The target is UPF0235 protein DRN85_06960.

Target sequence: MKVIRVRVASNARRDEVLNDGDEFRVYVRAPAVGGKANGAVVKLLAEFFDVRRSGVRIIRGVHSRDKVIEVDA

Starting nanobody sequence: QVQLVESGGGMVQPGGSLRLSCAASGFAFELNKMSWVRRAPGKGPEWVSTINGKSGLLSYAESVEGRFTISRDNAKNTLYLQMNSLKPEDTALYYCAKTRFSGGRWTPDYWGQGTQVTVSS

Structure prediction before any mutation:
Amino acid sequence: MKVIRVRVASNARRDEVLNDGDEFRVYVRAPAVGGKANGAVVKLLAEFFDVRRSGVRIIRGVHSRDKVIEVDA
Amino acid sequence: QVQLVESGGGMVQPGGSLRLSCAASGFAFELNKMSWVRRAPGKGPEWVSTINGKSGLLSYAESVEGRFTISRDNAKNTLYLQMNSLKPEDTALYYCAKTRFSGGRWTPDYWGQGTQVTVSS
Repeated sequence: MKVIRVRVASNARRDEVLNDGDEFRVYVRAPAVGGKANGAVVKLLAEFFDVRRSGVRIIRGVHSRDKVIEVDA
Repeated sequence: QVQLVESGGGMVQPGGSLRLSCAASGFAFELNKMSWVRRAPGKGPEWVSTINGKSGLLSYAESVEGRFTISRDNAKNTLYLQMNSLKPEDTALYYCAKTRFSGGRWTPDYWGQGTQVTVSS
């Protein structure tokens, strides 16, 4: 189980996950409305870490582009 | 800044073994999927093997499966490739690669200088 800091960009050209420093940068095509971006972030990180969607939980920053996320990795 | 430094290459005879190492820094190594990629003379890059951060999910190119073993030591930020039963066709420059996940694909975003493996009589 790991806790990561994530910076989210919504309405991105493509879905991306990268880590080249202290935090993960996550780009999602989904808009920042109605929880759509958060759903896309969870799905994308689950793919990145090879875990089930239930293994990715936003524990802080639900309404912020700066999130703290718990991962069963 | 991300740094990847490969080592452990050399000359061996067919049937021989080598162990490659890759020292990593500048990112959360234990949380990133890592790959080995090779370039044979006159050829483009060929994916060899990938390991996830937990060391539990491994994959290999068909040409090396059963002969090569990828592993990692997250405490030392080091990736390894144990190469057994080496063949002349394994001759290549071997790169350690960090990947990003983009558009549903795993794409190298950083790699080192490479370490040369030469298998010949």

All structures and binding outcomes here are model predictions, and experiments might show something different.

## Mutant 1: S102->G

S102->G, in CDR3, leaves the nanobody about as likely to bind, by the model. Serine lies against target E16 and hydrogen bonds to it and to target R14, whereas glycine only grazes this region. The serine's bonds therefore seem to add little net benefit, as often happens where water competes for polar groups. The starting design remains the parent, against which the next mutant is compared.

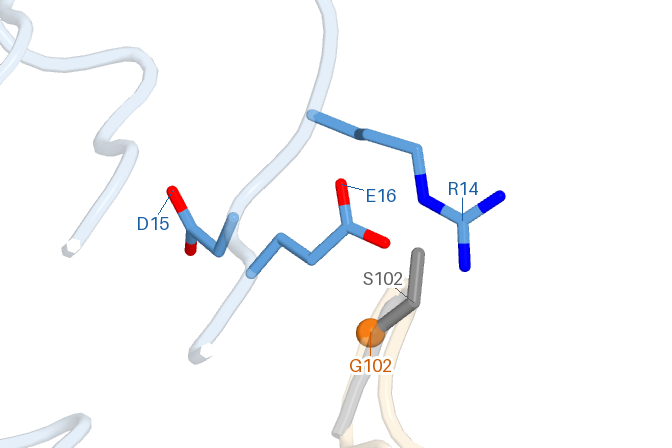
S102->G beside target R14, D15 and E16, with the old side chain gray, the new one orange and target residues blue. These views use one predicted model apiece and draw its polar contacts as dashes; the discussion ignores those that don't recur across predictions.

## Mutant 2: L31->Q

With L31->Q in CDR1, the model finds binding far less likely. The parent's leucine nestles against target K2, F24 and F49, while the mutant cannot be placed reliably on the target. Leucine's particular fit against the two aromatic rings may help anchor the interface.

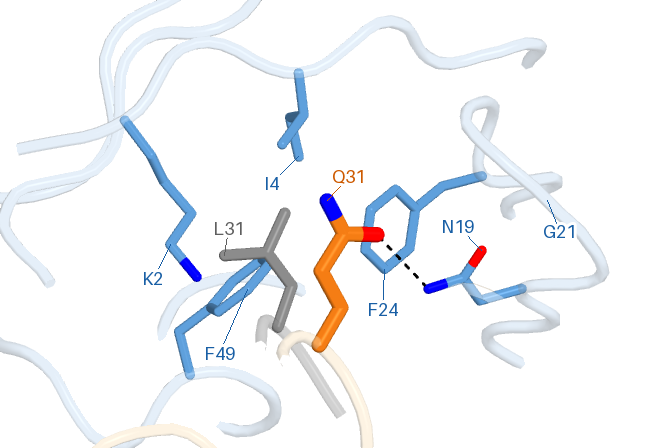
L31->Q among target K2, I4, F24 and F49.

## Mutant 3: L31->D

L31->D also makes the design far less likely to bind, by the model. No dependable binding arrangement emerges, so there are no new contacts to interpret. Aspartate is short, charged and costly to strip of water, which probably makes it a poor substitute beside target F24 and F49.

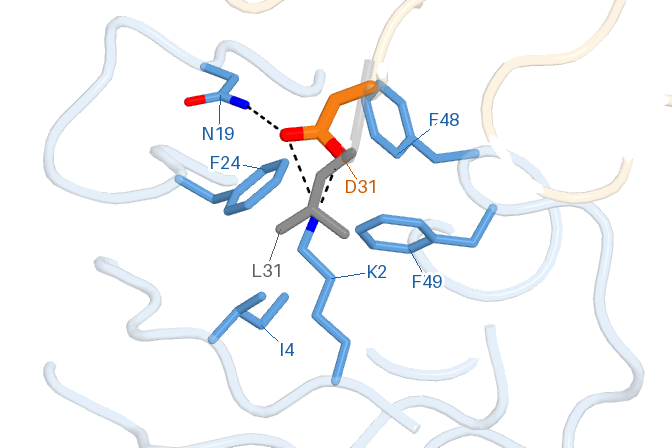
L31->D with target K2, F24, F48 and F49.

## Mutant 4: G26->Y

The CDR1 substitution G26->Y has little effect on the predicted likelihood of binding. Glycine and tyrosine both just brush target D20 and G21. The added ring apparently finds no surface to rest on, and it is not carried forward.

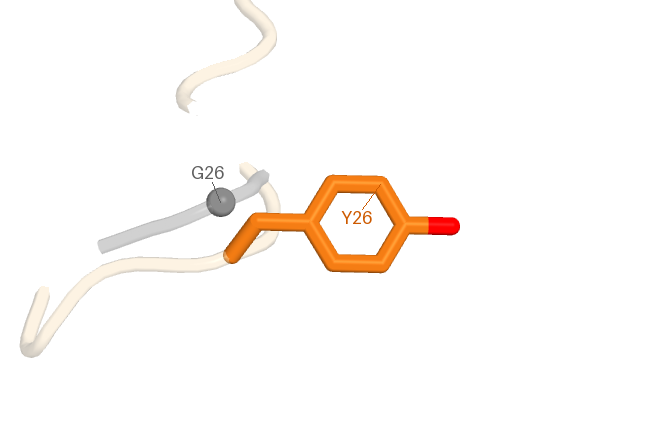
G26->Y, with no target residue near enough to be drawn.

## Mutant 5: A28->T

By the model, A28->T in CDR1 is about as likely to bind as the parent. Either residue hydrogen bonds to target N19 through its own backbone. Such a bond can survive a change of side chain, and threonine adds no contact of its own, so the parent is unchanged.

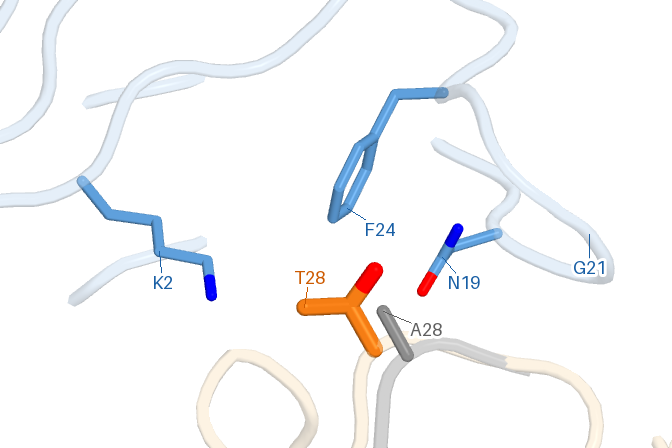
A28->T near target K2, N19, G21 and F24.

## Mutant 6: S102->D

S102->D in CDR3 is predicted to make binding less likely. The hydrogen bonds to target R14 and E16 disappear, as does the backbone bond between binder G103 and target D15. Because glycine is tolerated here, losing serine is probably not the cause. More plausibly, a negative charge beside the target's acidic D15 and E16 pushes the loop out of place.

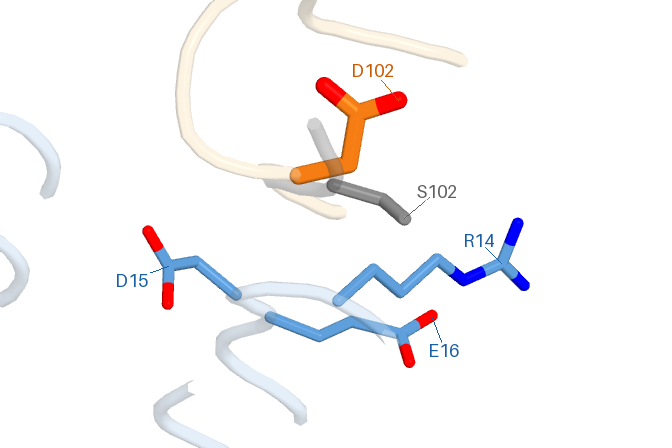
S102->D beside target R14, D15 and E16.

## Mutant 7: W106->R

Binding is about equally likely, by the model, after W106->R in CDR3. Tryptophan rests against target F48. Arginine instead hydrogen bonds to that residue's backbone and forms a salt bridge with target D50. The polar contacts seem to compensate for the lost packing, and the parent keeps tryptophan.

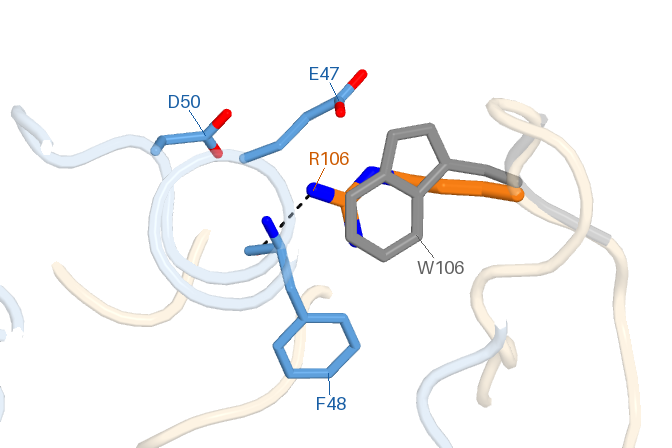
W106->R with target E47, F48 and D50.

## Mutant 8: F101->Y

F101->Y in CDR3 is more likely to bind, by the model. Tyrosine preserves the backbone hydrogen bond with target V17 and the packing against target L44, E47 and F48, and adds a hydrogen bond to E47. That addition appears to outweigh the loss of a salt bridge between binder K33 and target D50. This mutant becomes the parent.

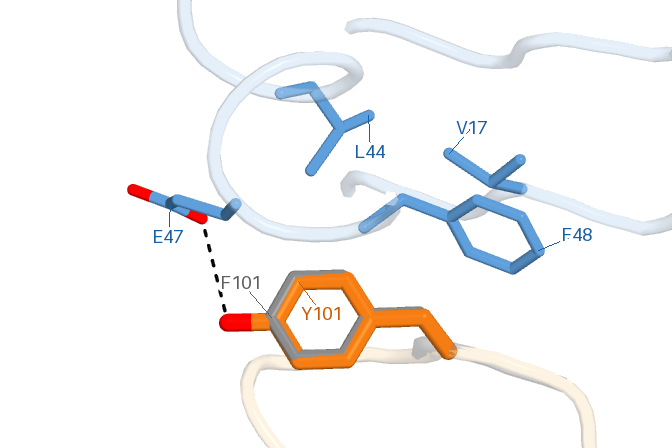
F101->Y among target V17, L44, E47 and F48.

## Mutant 9: L31->N

On the new parent, L31->N makes predicted binding far less likely. The model settles on no trustworthy placement of the nanobody. Asparagine is close to leucine in size, but its flat, polar amide presumably cannot reproduce leucine's fit against target K2, F24 and F49.

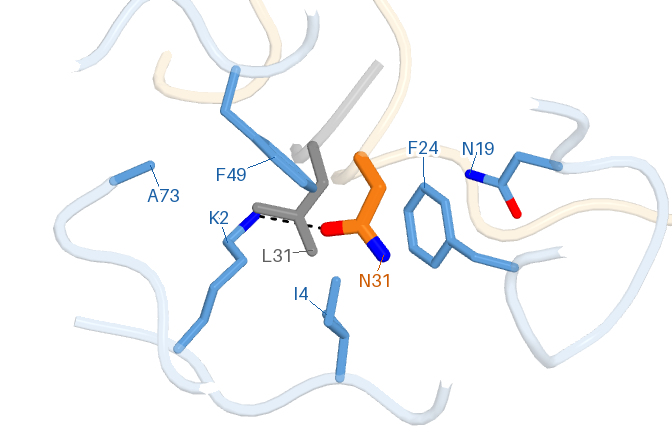
L31->N near target K2, F24, F49 and A73.

## Mutant 10: G103->D

The model rates G103->D, in CDR3, more likely to bind. Aspartate keeps glycine's backbone pairing with target D15 and adds a side-chain hydrogen bond to that residue's backbone. It also leans against target R14 and forms a salt bridge with target R29.

These gains seem to outweigh both the nearby negative charge of target D15 and the lost bond from binder S102 to target R14. Compare aspartate at binder position 102, which gains no salt bridge. The parent now carries F101->Y + G103->D.

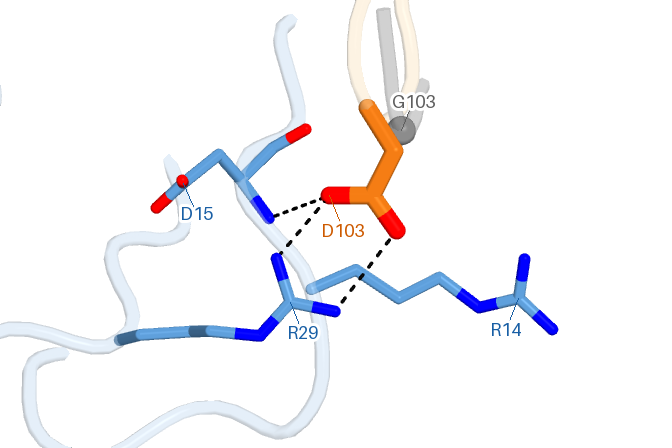
G103->D with target R14, D15 and R29.

## Mutant 11: W106->Q

W106->Q leaves the nanobody less likely to bind, by the model. This CDR3 position loses its packing against target F48, and glutamine finds no lasting contact in return. Together with the arginine mutant, this suggests that the position accepts different chemistries provided the side chain engages the target.

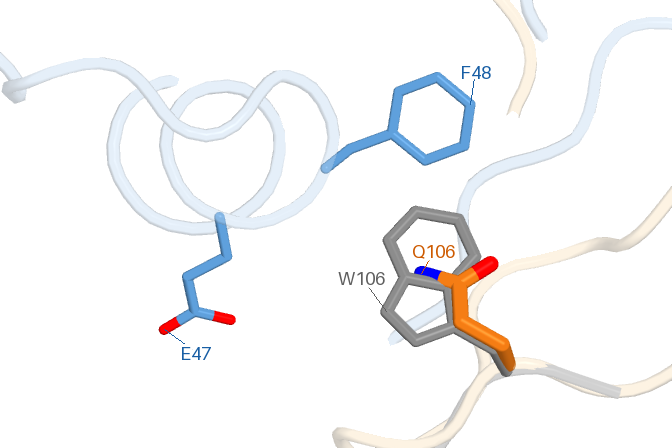
W106->Q beside target E47 and F48.

## Mutant 12: Y101->A

After Y101->A in CDR3, binding is far less likely in the model. Alanine removes the ring that lies against target L44, E47 and F48, along with the hydroxyl that bonds to E47, and the predicted arrangement becomes uncertain. Alanine could in principle still pair with the backbone of target V17, so the large side chain appears to be the anchor.

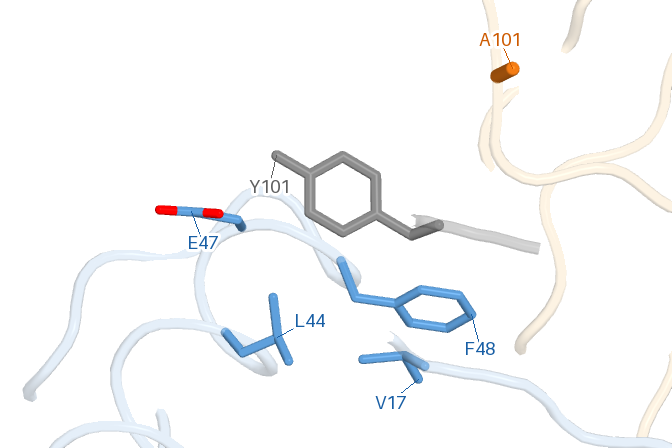
Y101->A laid onto the parent's pose, with target V17, L44, E47 and F48.

## Mutant 13: F27->R

The CDR1 mutant F27->R is less likely to bind, by the model. Phenylalanine sits against target N19, whereas arginine contacts target G21. Binder A28 and K98 lose their hydrogen bonds to N19, and binder N32 shifts its bond to that residue's backbone. New packing by N32 and a salt bridge from K98 to target D20 apparently fail to repay the disturbance.

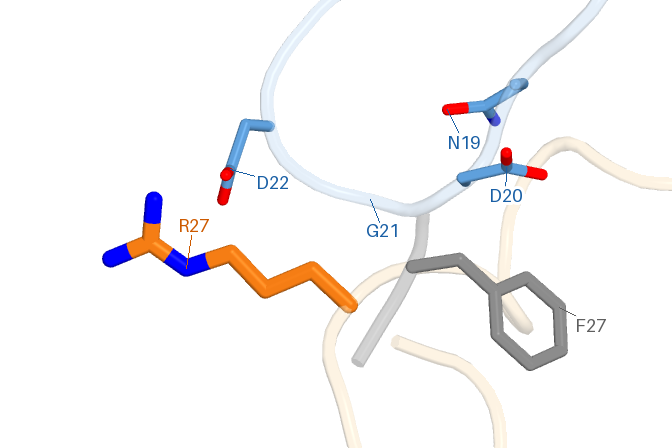
F27->R near target N19, D20, G21 and D22.

## Mutant 14: D103->N

D103->N in CDR3 lowers the predicted likelihood of binding. Asparagine retains the hydrogen bonds to the backbone of target D15, but loses the salt bridge with target R29 and the contact with target R14. Since the two side chains are similar in shape, the comparison points to charge as the source of aspartate's advantage.

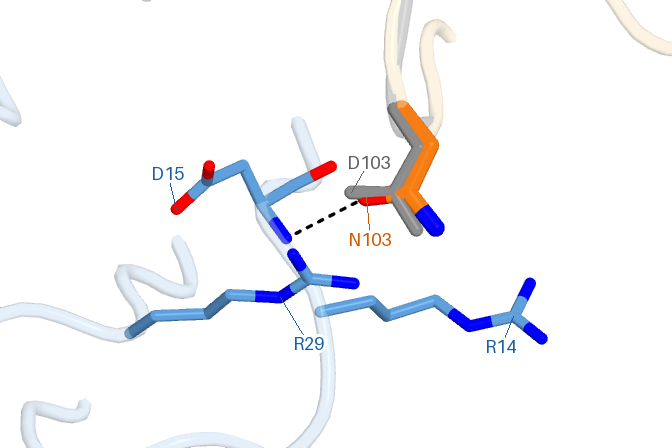
D103->N with target R14, D15 and R29.

## Mutant 15: Y101->W

With Y101->W, the design is about as likely to bind as its parent, by the model. Tryptophan keeps the backbone bond to target V17 and both touches and hydrogen bonds to target E47, although packing against target L44 and F48 drops away. An aromatic side chain that can donate a hydrogen bond seems to suit this site. Tyrosine stays.

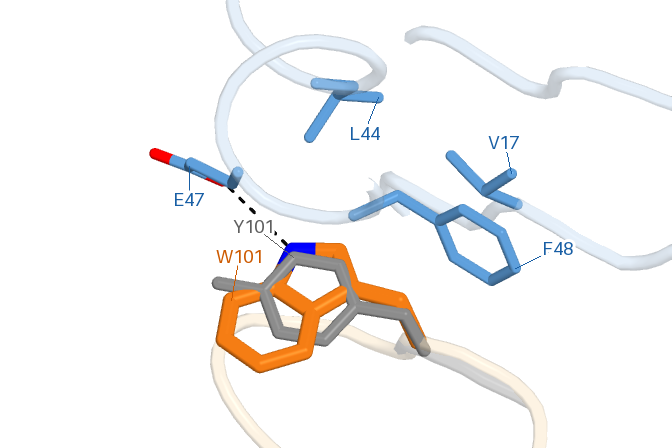
Y101->W among target V17, L44, E47 and F48.

## Mutant 16: L31->I

L31->I in CDR1 is far less likely to bind, by the model. Isoleucine still contacts target K2, F24 and F49. Elsewhere, binder V2 and F27 lose contact with target D20 and N19, respectively, while D20 gains a salt bridge with binder K98 and lies near the like-charged binder D109.

These shifts do not fully explain so large a drop. Branching closer to the backbone may alter how the loop sits, which suggests that shape matters here as well as hydrophobicity.

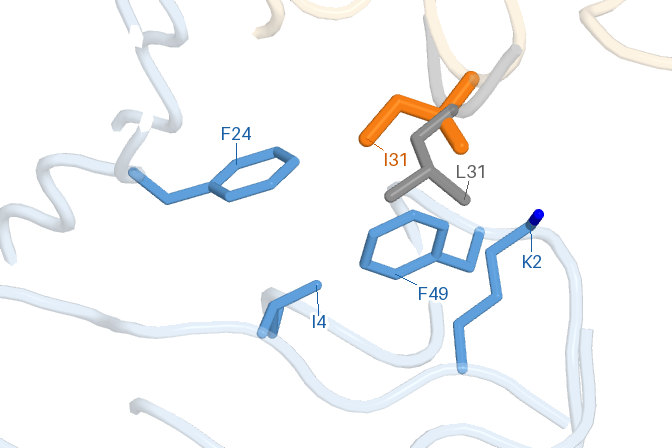
L31->I among target K2, I4, F24 and F49.

## Mutant 17: N32->D

N32->D in CDR1 makes binding neither clearly more nor less likely in the model. Both side chains hydrogen bond to target N19, so aspartate appears able to do the same job despite its charge. The parent keeps asparagine.

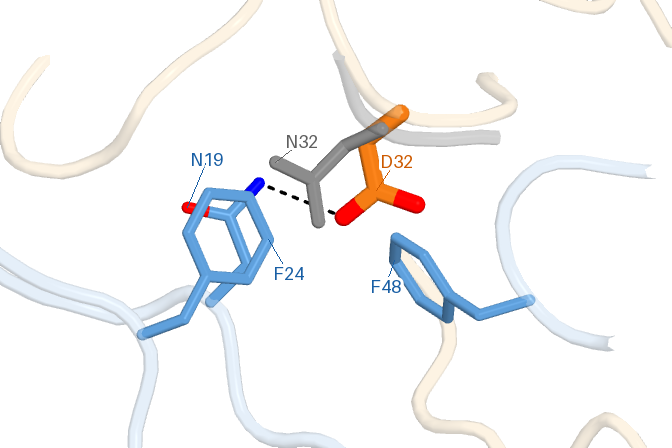
N32->D near target N19, F24 and F48.

## Mutant 18: D109->V

The model finds D109->V, in CDR3, less likely to bind. Neither residue touches the target consistently, yet binder S102 loses its hydrogen bond to target E16, and binder K98 gains a salt bridge with target D20. The contacts offer no clear explanation, though an indirect effect on loop shape is possible.

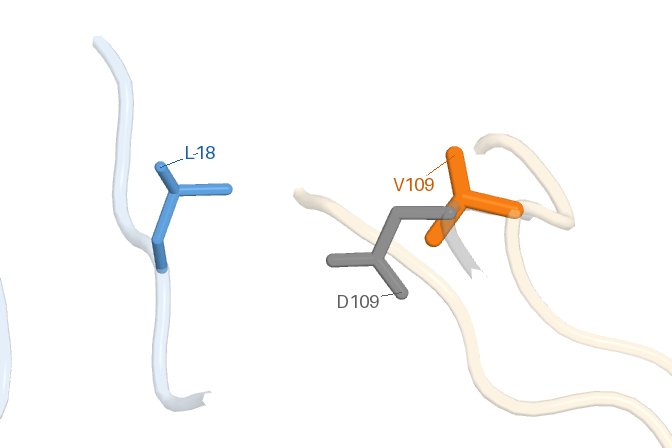
D109->V near target L18.

## Mutant 19: A28->W

A28->W in CDR1 makes the nanobody more likely to bind, by the model. Tryptophan keeps the backbone hydrogen bond to target N19, spreads against target N19 and F24, and hydrogen bonds to the backbone of target D22. Binder K54 also gains a bond to the backbone of target D72. The large ring seems to reach surface that alanine and threonine leave unused, and it is carried forward.

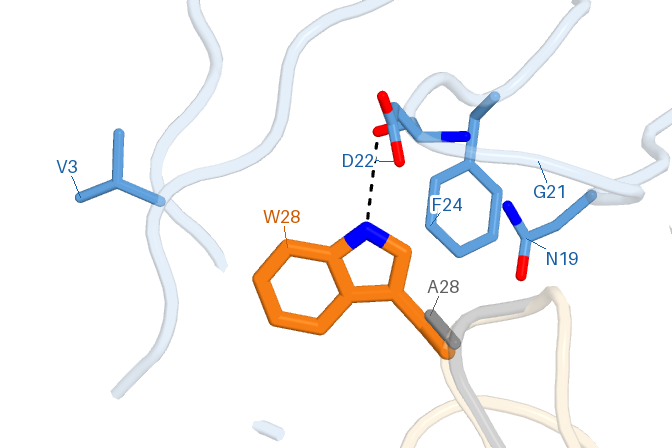
A28->W with target V3, N19, G21, D22 and F24.

## The resulting design

The best design of the series carries A28->W + F101->Y + G103->D and is far more likely to bind than the starting nanobody, by the model.

Final sequence: QVQLVESGGGMVQPGGSLRLSCAASGFWFELNKMSWVRRAPGKGPEWVSTINGKSGLLSYAESVEGRFTISRDNAKNTLYLQMNSLKPEDTALYYCAKTRYSDGRWTPDYWGQGTQVTVSS

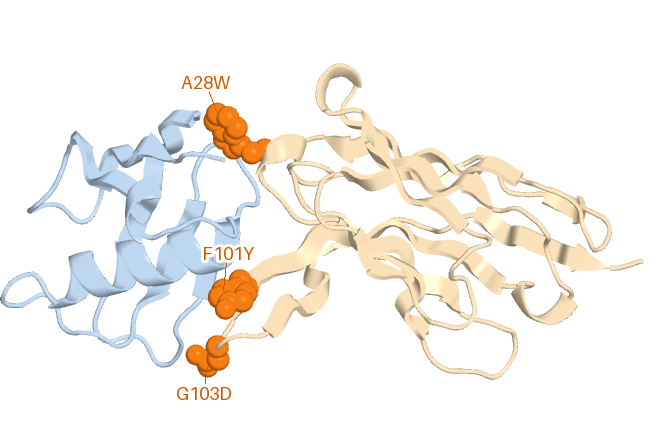
The final complex, with the target pale blue, the binder pale orange and the side chains of A28->W + F101->Y + G103->D as orange spheres.

## What this target wants from a binder

The predictions favor an interface carried by CDR1 and CDR3. In CDR1, they favor leucine specifically at position 31, against target K2, F24 and F49. Tryptophan at 28, phenylalanine at 27 and a hydrogen-bonding side chain at 32 gather around target N19.

In CDR3, they favor an aromatic hydrogen-bond donor at 101, facing target E47, and a negative charge at 103, within reach of target R29. These positions also pair with the backbone of target V17 and D15, respectively. Binder position 106 does best with a side chain that engages target F48, as tryptophan and arginine do.

The predictions argue most strongly against replacing binder L31, even with isoleucine, or removing the ring at 101. They also disfavor aspartate at 102, asparagine in place of aspartate at 103, arginine at 27, glutamine at 106 and valine at 109.